# Side-chain swaps in a minibinder against a bacterial rhodanese-like protein

The target is a bacterial rhodanese-like domain-containing protein.

Target sequence: MNFVKNLTLSQVNSMIETLIQEMNLDQVYQAFQTPPENTVFLDIRRPEEWAEGVIPGAETIRLNNLNQVLEKLDKSKTYIVICRSGFRSEIACQEMAEAGFKNLFNFADGMLAWYEKGYPTAQVNT

Starting binder sequence: MSDEEYVKKVLKEEYGVEVTEKFRFFVRFLVKAKRKYPGQPLEDPFKVAVVLLRKVEEGKISLLEARKKLADLFDIGNLDKIREWLESQ

All structures and binding outcomes here are computed predictions, with no affinity measurements behind them.

Design 1. Binder phenylalanine 29 is swapped to tyrosine and tyrosine 37 to glutamate. Both original rings pack against the target's Phe87. The pair is predicted to destabilize the complex severely relative to the starting binder, which is kept. No reliable bound arrangement emerges, so new contacts cannot be assigned. Added polarity may suit the greasy Phe87 ring poorly, but either swap could be responsible.

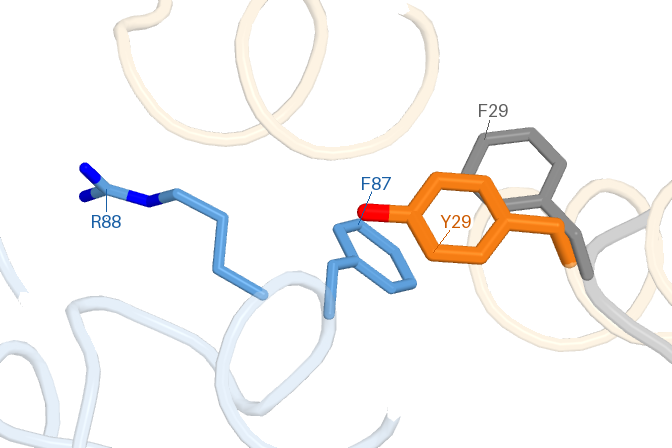
Binder phenylalanine 29 to tyrosine near target Phe87 and Arg88, with the old side chain gray, the new one orange and target residues blue. In every panel, a dashed line is a polar contact in that particular model; the description keeps to bonds found in a majority of the models.

Design 2. Binder leucine 64, which lies against the target's Glu95, becomes glutamine. This swap is expected to enhance affinity, and the result becomes the best design so far. Gln64 only grazes target Asn67 and Glu95, while binder Phe74 gains contact with target Phe87 and binder Tyr37 loses it. An amide probably suits these polar neighbors better than a hydrocarbon does, although such light contact explains little.

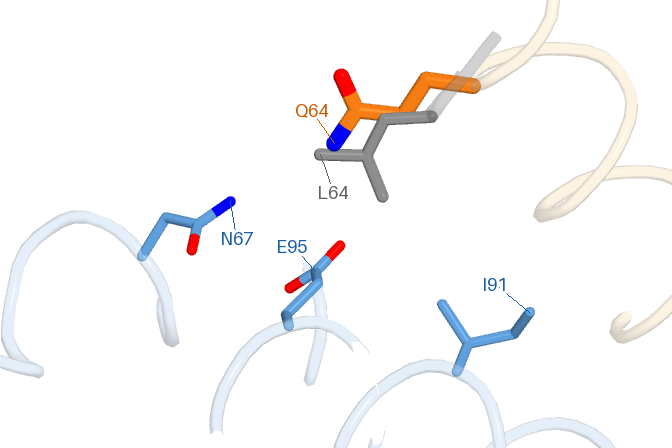
Binder leucine 64 to glutamine, with target Asn67, Ile91 and Glu95.

Design 3. Binder phenylalanine 29 changes to leucine and isoleucine 76 to phenylalanine. In design 2, the former touches target Phe87, Glu90 and Ile91, and the latter target Arg88. The combination is predicted to be helpful, and both swaps carry forward. Leu29 retains only the Glu90 contact, whereas Phe76 spreads across target Glu49, Arg84 and Arg88. Binder Ala33 also meets target Phe87. Either the broader ring or a better fit around the smaller leucine could underlie the gain.

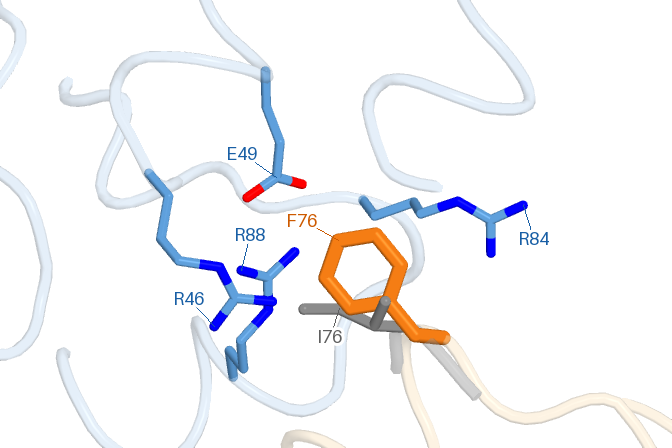
Binder isoleucine 76 to phenylalanine, with target Arg46, Glu49, Arg84 and Arg88.

Design 4. The swaps are binder leucine 29 to glutamate and tyrosine 37 to asparagine, at positions resting on target Glu90 and Phe87, respectively. Together they are expected to reduce affinity, leaving design 3 in place. Glu29 puts a negative charge close to that of target Glu90, and Asn37 finds no lasting partner. Farther away, binder Glu21 loses its hydrogen bond to target Asn13. Charge repulsion and lost ring packing are both plausible causes.

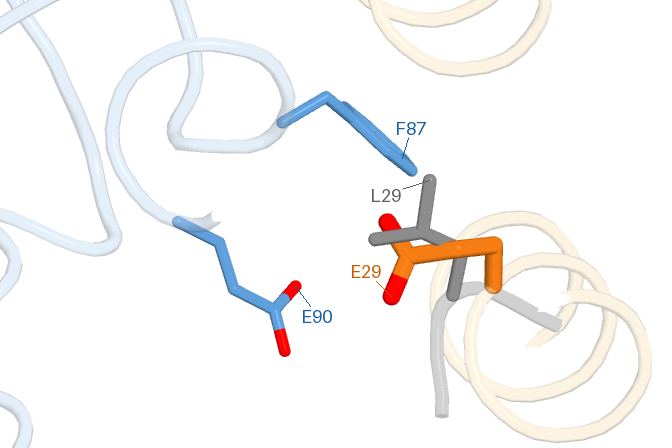
Binder leucine 29 to glutamate, with target Phe87 and Glu90.

Design 5. Binder lysine 32 becomes asparagine and arginine 67 becomes glycine. The lysine forms salt bridges with target Glu22 and Glu90 and lies against Phe87, while the arginine only brushes target Ile91, Gln94 and Glu98. The prediction is that these swaps destabilize the complex, and neither is retained. Asn32 still touches Phe87 but gives up the salt bridges, and Gly67 scarcely reaches Ile91. Lost charge pairing is a likely cost, and glycine may also loosen the binder's fourth helix.

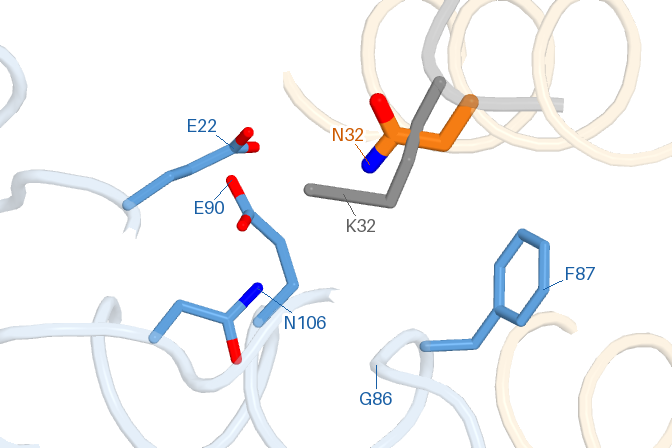
Binder lysine 32 to asparagine, with target Glu22, Gly86, Phe87 and Glu90.

Design 6. Binder aspartate 75 is swapped to tryptophan. The aspartate hydrogen-bonds along the target backbone from Arg84 to Arg88 and to the Ser85 side chain, and forms a salt bridge with Arg88. Replacing it is predicted to be very harmful, so design 3 stands. The variant cannot be placed on the target with confidence. This target loop appears to cradle a small anion, and a bulky, neutral ring can reproduce neither the charge nor the hydrogen bonds.

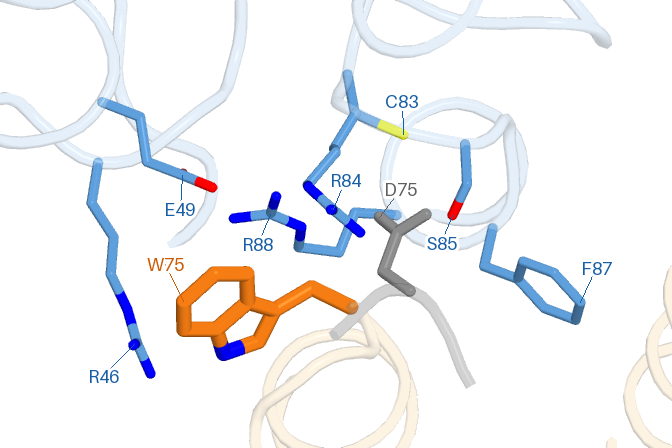
Binder aspartate 75 to tryptophan, with target Cys83, Arg84, Ser85, Phe87 and Arg88.

Design 7. Binder alanine 33, which touches target Phe87, changes to isoleucine, and lysine 68 changes to arginine. The lysine lies against target Ile91 and pairs with Glu95. These swaps are predicted to stabilize the complex and give a new best design so far. Ile33 stays on Phe87. Arg68 preserves the salt bridge and trades Ile91 for target Leu63, packing against it and hydrogen-bonding to its backbone. Binder Phe25 shifts toward target Asn13, Ile16 and Glu17. Arginine's extra hydrogen-bond donors and isoleucine's larger nonpolar surface may each contribute.

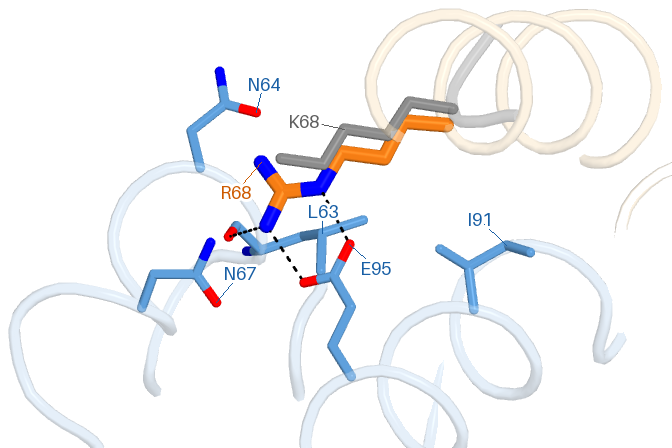
Binder lysine 68 to arginine, with target Leu63, Ile91 and Glu95.

Design 8. Binder phenylalanine 25 becomes tyrosine and arginine 67 becomes methionine. The ring sits against target Asn13, Ile16, Glu17 and Gln94, and the arginine now touches target Ile91 and forms a salt bridge with Glu98. A large reduction in affinity is expected relative to design 7, which is kept. Tyr25 holds the same neighbors and adds a hydrogen bond to the Asn13 backbone, while Met67 retains only Ile91. The new bond may not repay the cost of taking a hydroxyl out of water, and position 67 may need a polar tip.

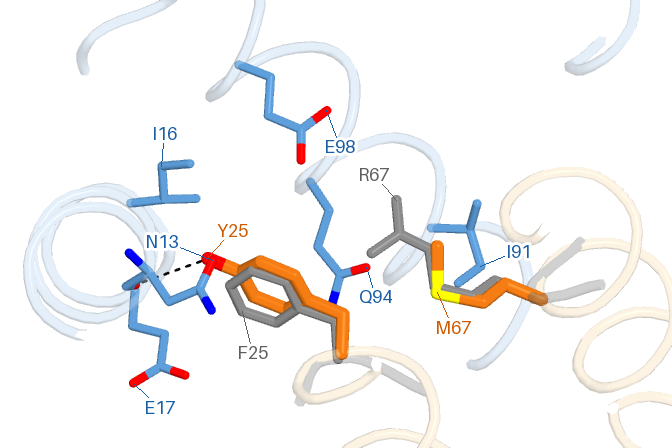
Binder phenylalanine 25 to tyrosine and arginine 67 to methionine, with target Asn13, Ile16, Glu17, Ile91, Gln94 and Glu98.

Design 9. Binder glutamate 21 to tyrosine is combined with arginine 67 to methionine. From its loop, the glutamate touches target Leu9 and Ser10 and hydrogen-bonds to Asn13, while the arginine contacts target Ile91 and Glu98. The pair is predicted to be strongly harmful and is dropped. Tyr21 touches only Ser10, and Met67 again only Ile91. Both sites lose polar interactions, which probably matters, though the shared methionine could account for much of the loss here and in design 8.

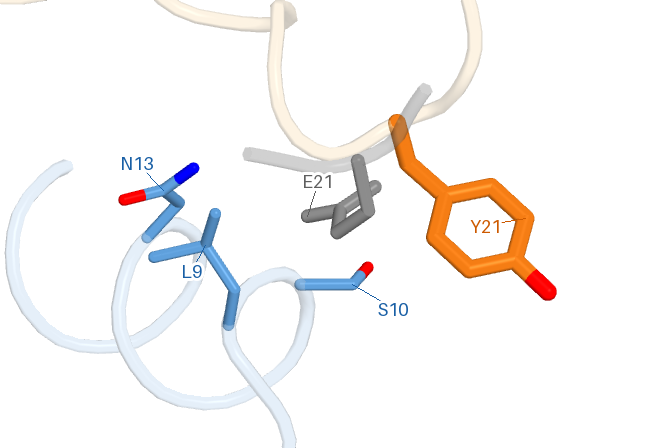
Binder glutamate 21 to tyrosine, with target Leu9, Ser10 and Asn13.

Design 10. Binder phenylalanine 25, packed on target Asn13, Ile16, Glu17 and Gln94, changes to tyrosine, and lysine 36 changes to histidine. The lysine lies along target Phe87 and hydrogen-bonds to the Ser85 backbone. Predicted affinity falls sharply, so design 7 remains the best design so far. Tyr25 again bonds to the Asn13 backbone. His36 keeps Phe87 but loses Ser85, perhaps because it is shorter. Suspicion falls on Tyr25 a second time, though its own contacts do not explain a loss.

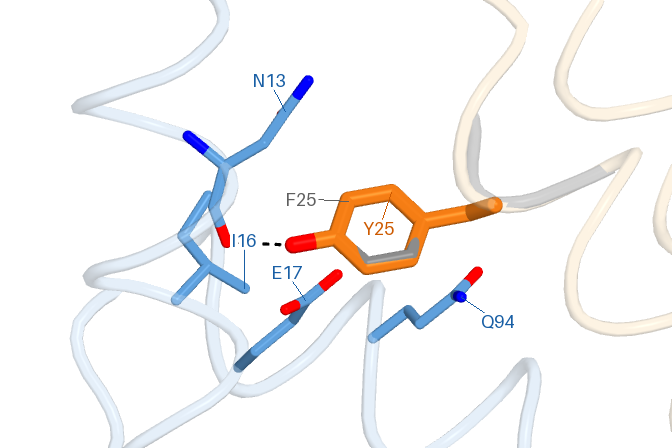
Binder phenylalanine 25 to tyrosine, with target Asn13, Ile16, Glu17 and Gln94.

Design 11. Binder leucine 29 returns to phenylalanine, and aspartate 72 becomes tyrosine. The leucine now rests on target Phe87 and Ile91, and the aspartate forms a salt bridge with target Arg46. These swaps are predicted to destabilize the complex greatly, and neither carries forward. Phe29 touches only Phe87, and Tyr72 makes just a glancing contact with Arg46. The broken salt bridge is a plausible cause, possibly compounded by a poorer fit at position 29.

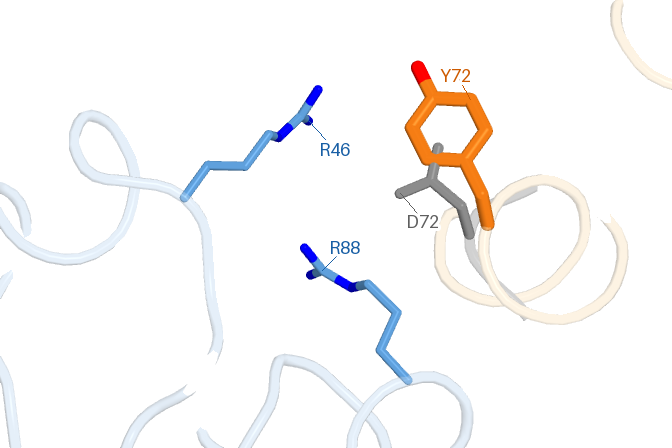
Binder aspartate 72 to tyrosine, with target Arg46 and Arg88.

Design 12. Binder arginine 67, in contact with target Ile91 and Glu98, becomes glutamine, and phenylalanine 76 returns to isoleucine. The ring lies against target Arg46, Glu49, Arg84 and Arg88, and its backbone bonds to Arg84. The pair is expected to enhance affinity, making this the best design so far. Gln67 keeps Ile91 and replaces the Glu98 salt bridge with a hydrogen bond to target Gln94. Ile76 retains only the backbone bond, while binder Asp75 gains contacts with target Cys83 and Arg84. Neither the salt bridge nor the ring is therefore essential, and the gain may come from the new amide bond or a better seated Asp75.

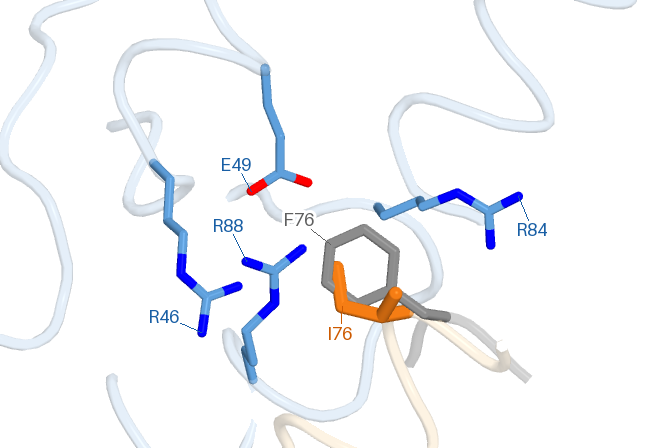
Binder phenylalanine 76 to isoleucine, with target Arg46, Glu49, Arg84 and Arg88.

Design 13. Binder alanine 71, tucked against target Phe87 and Arg88, is swapped to aspartate. This is predicted to be severely harmful, and design 12 is kept. No dependable bound structure is obtained. Despite the nearby positive charge of Arg88, the site probably has too little room and too little water for a carboxylate.

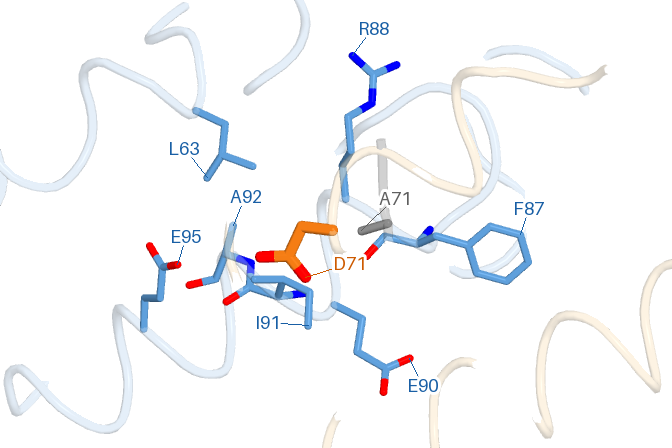
Binder alanine 71 to aspartate, overlaid on the earlier design's pose, with target Phe87, Arg88 and Ile91.

Design 14. Binder glutamate 21 changes to methionine and alanine 71 to glycine. The glutamate contacts target Leu9, Ser10 and Asn13, and the alanine target Phe87 and Arg88. The swaps are expected to reduce affinity substantially and are discarded. Met21 keeps only Ser10, and binder Arg24 loses its hydrogen bonds to target Ser10 and Ser14. Gly71 hardly touches its neighbors. Together with design 13, this suggests that a methyl group suits position 71, although the lost bonds around position 21 could matter as much.

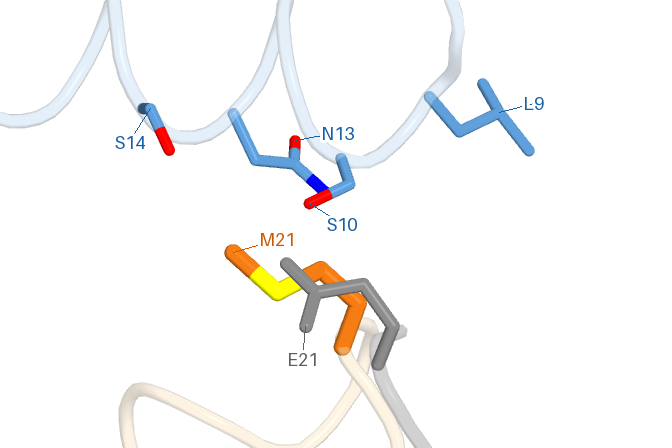
Binder glutamate 21 to methionine, with target Leu9, Ser10, Asn13 and Ser14.

Design 15. Binder glutamate 21, hydrogen-bonded to target Asn13 beside Leu9 and Ser10, becomes histidine. Binder arginine 28, which forms a salt bridge with target Glu17, becomes glutamine. A less stable complex is predicted, so design 12 stays. His21 touches only Ser10, Gln28 offers Glu17 a neutral hydrogen bond, and binder Arg24 again lets go of target Ser10 and Ser14. Every replacement of Glu21 loses Asn13, suggesting that the glutamate secures this edge, though none is tested alone.

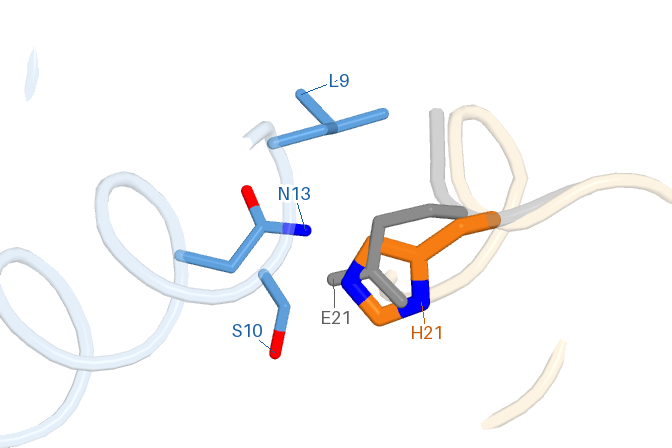
Binder glutamate 21 to histidine, with target Leu9, Ser10 and Asn13.

Design 16. Binder leucine 29, lying on target Phe87 and Ile91, is swapped to valine, and aspartate 72, paired with target Arg46, to glutamate. The combination is expected to reduce affinity greatly and is not kept. Val29 no longer reaches Ile91. Glu72 preserves the charge but only skims target Arg46 and Arg88, without a salt bridge. Side-chain length appears to matter at one or both sites, even when the chemistry is conserved.

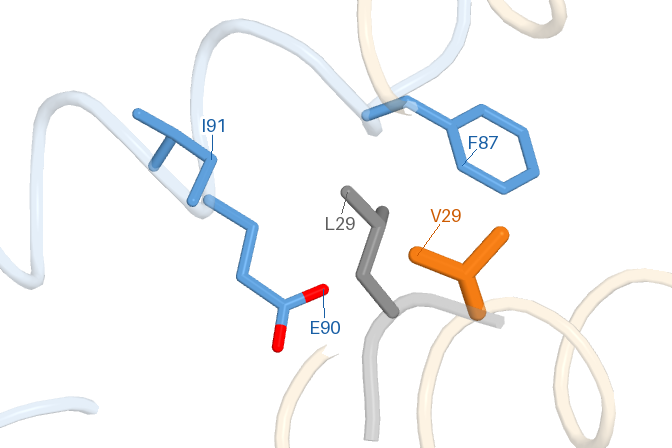
Binder leucine 29 to valine, with target Phe87, Glu90 and Ile91.

Design 12 is the best overall, with a confidently modeled interface and much higher predicted affinity than the starting binder. It carries Leu29, Ile33, Gln64, Gln67 and Arg68, with position 76 back at isoleucine.

Final binder sequence: MSDEEYVKKVLKEEYGVEVTEKFRFFVRLLVKIKRKYPGQPLEDPFKVAVVLLRKVEEGKISLQEAQRKLADLFDIGNLDKIREWLESQ

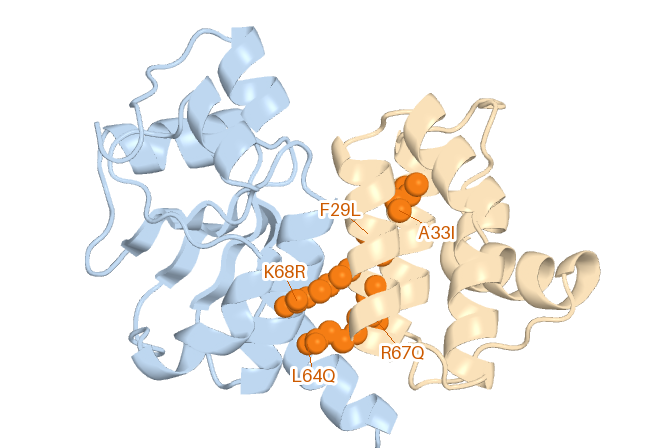
The whole final complex, with the target pale blue, the binder pale orange and side chains that differ from the start as orange spheres.

At the center of the interface, the predictions favor a small acid, binder Asp75, seated in the target's Cys83 to Arg88 stretch, with binder Ala71 against target Phe87 and Arg88. Tryptophan at 75 and aspartate at 71 are each strongly disfavored on their own. Target Phe87 is best surrounded by nonpolar surface from binder Leu29, Ile33, Tyr37 and Phe74, with Leu29 also reaching target Ile91.

Around this core, the predictions favor polar groups of matching charge and length. Binder Asp72 pairs with target Arg46, Lys32 with target Glu22 and Glu90, Arg24 and Arg28 with target Glu17, and Arg68 with target Glu95. Binder Lys36 bonds to the target's Ser85 backbone, Gln64 to target Asn67 and Glu95, and Gln67 to target Gln94. Binder Glu21 and Phe25 hold the target helix around Asn13.

On the weaker evidence of paired swaps, the changes to avoid in the binder are replacing Glu21, Leu29 or Asp72, removing the positive charges at 28, 32 or 36, adding a hydroxyl to Phe25, placing an acid or amide at 37, and using methionine at 67 or glycine at 67 or 71.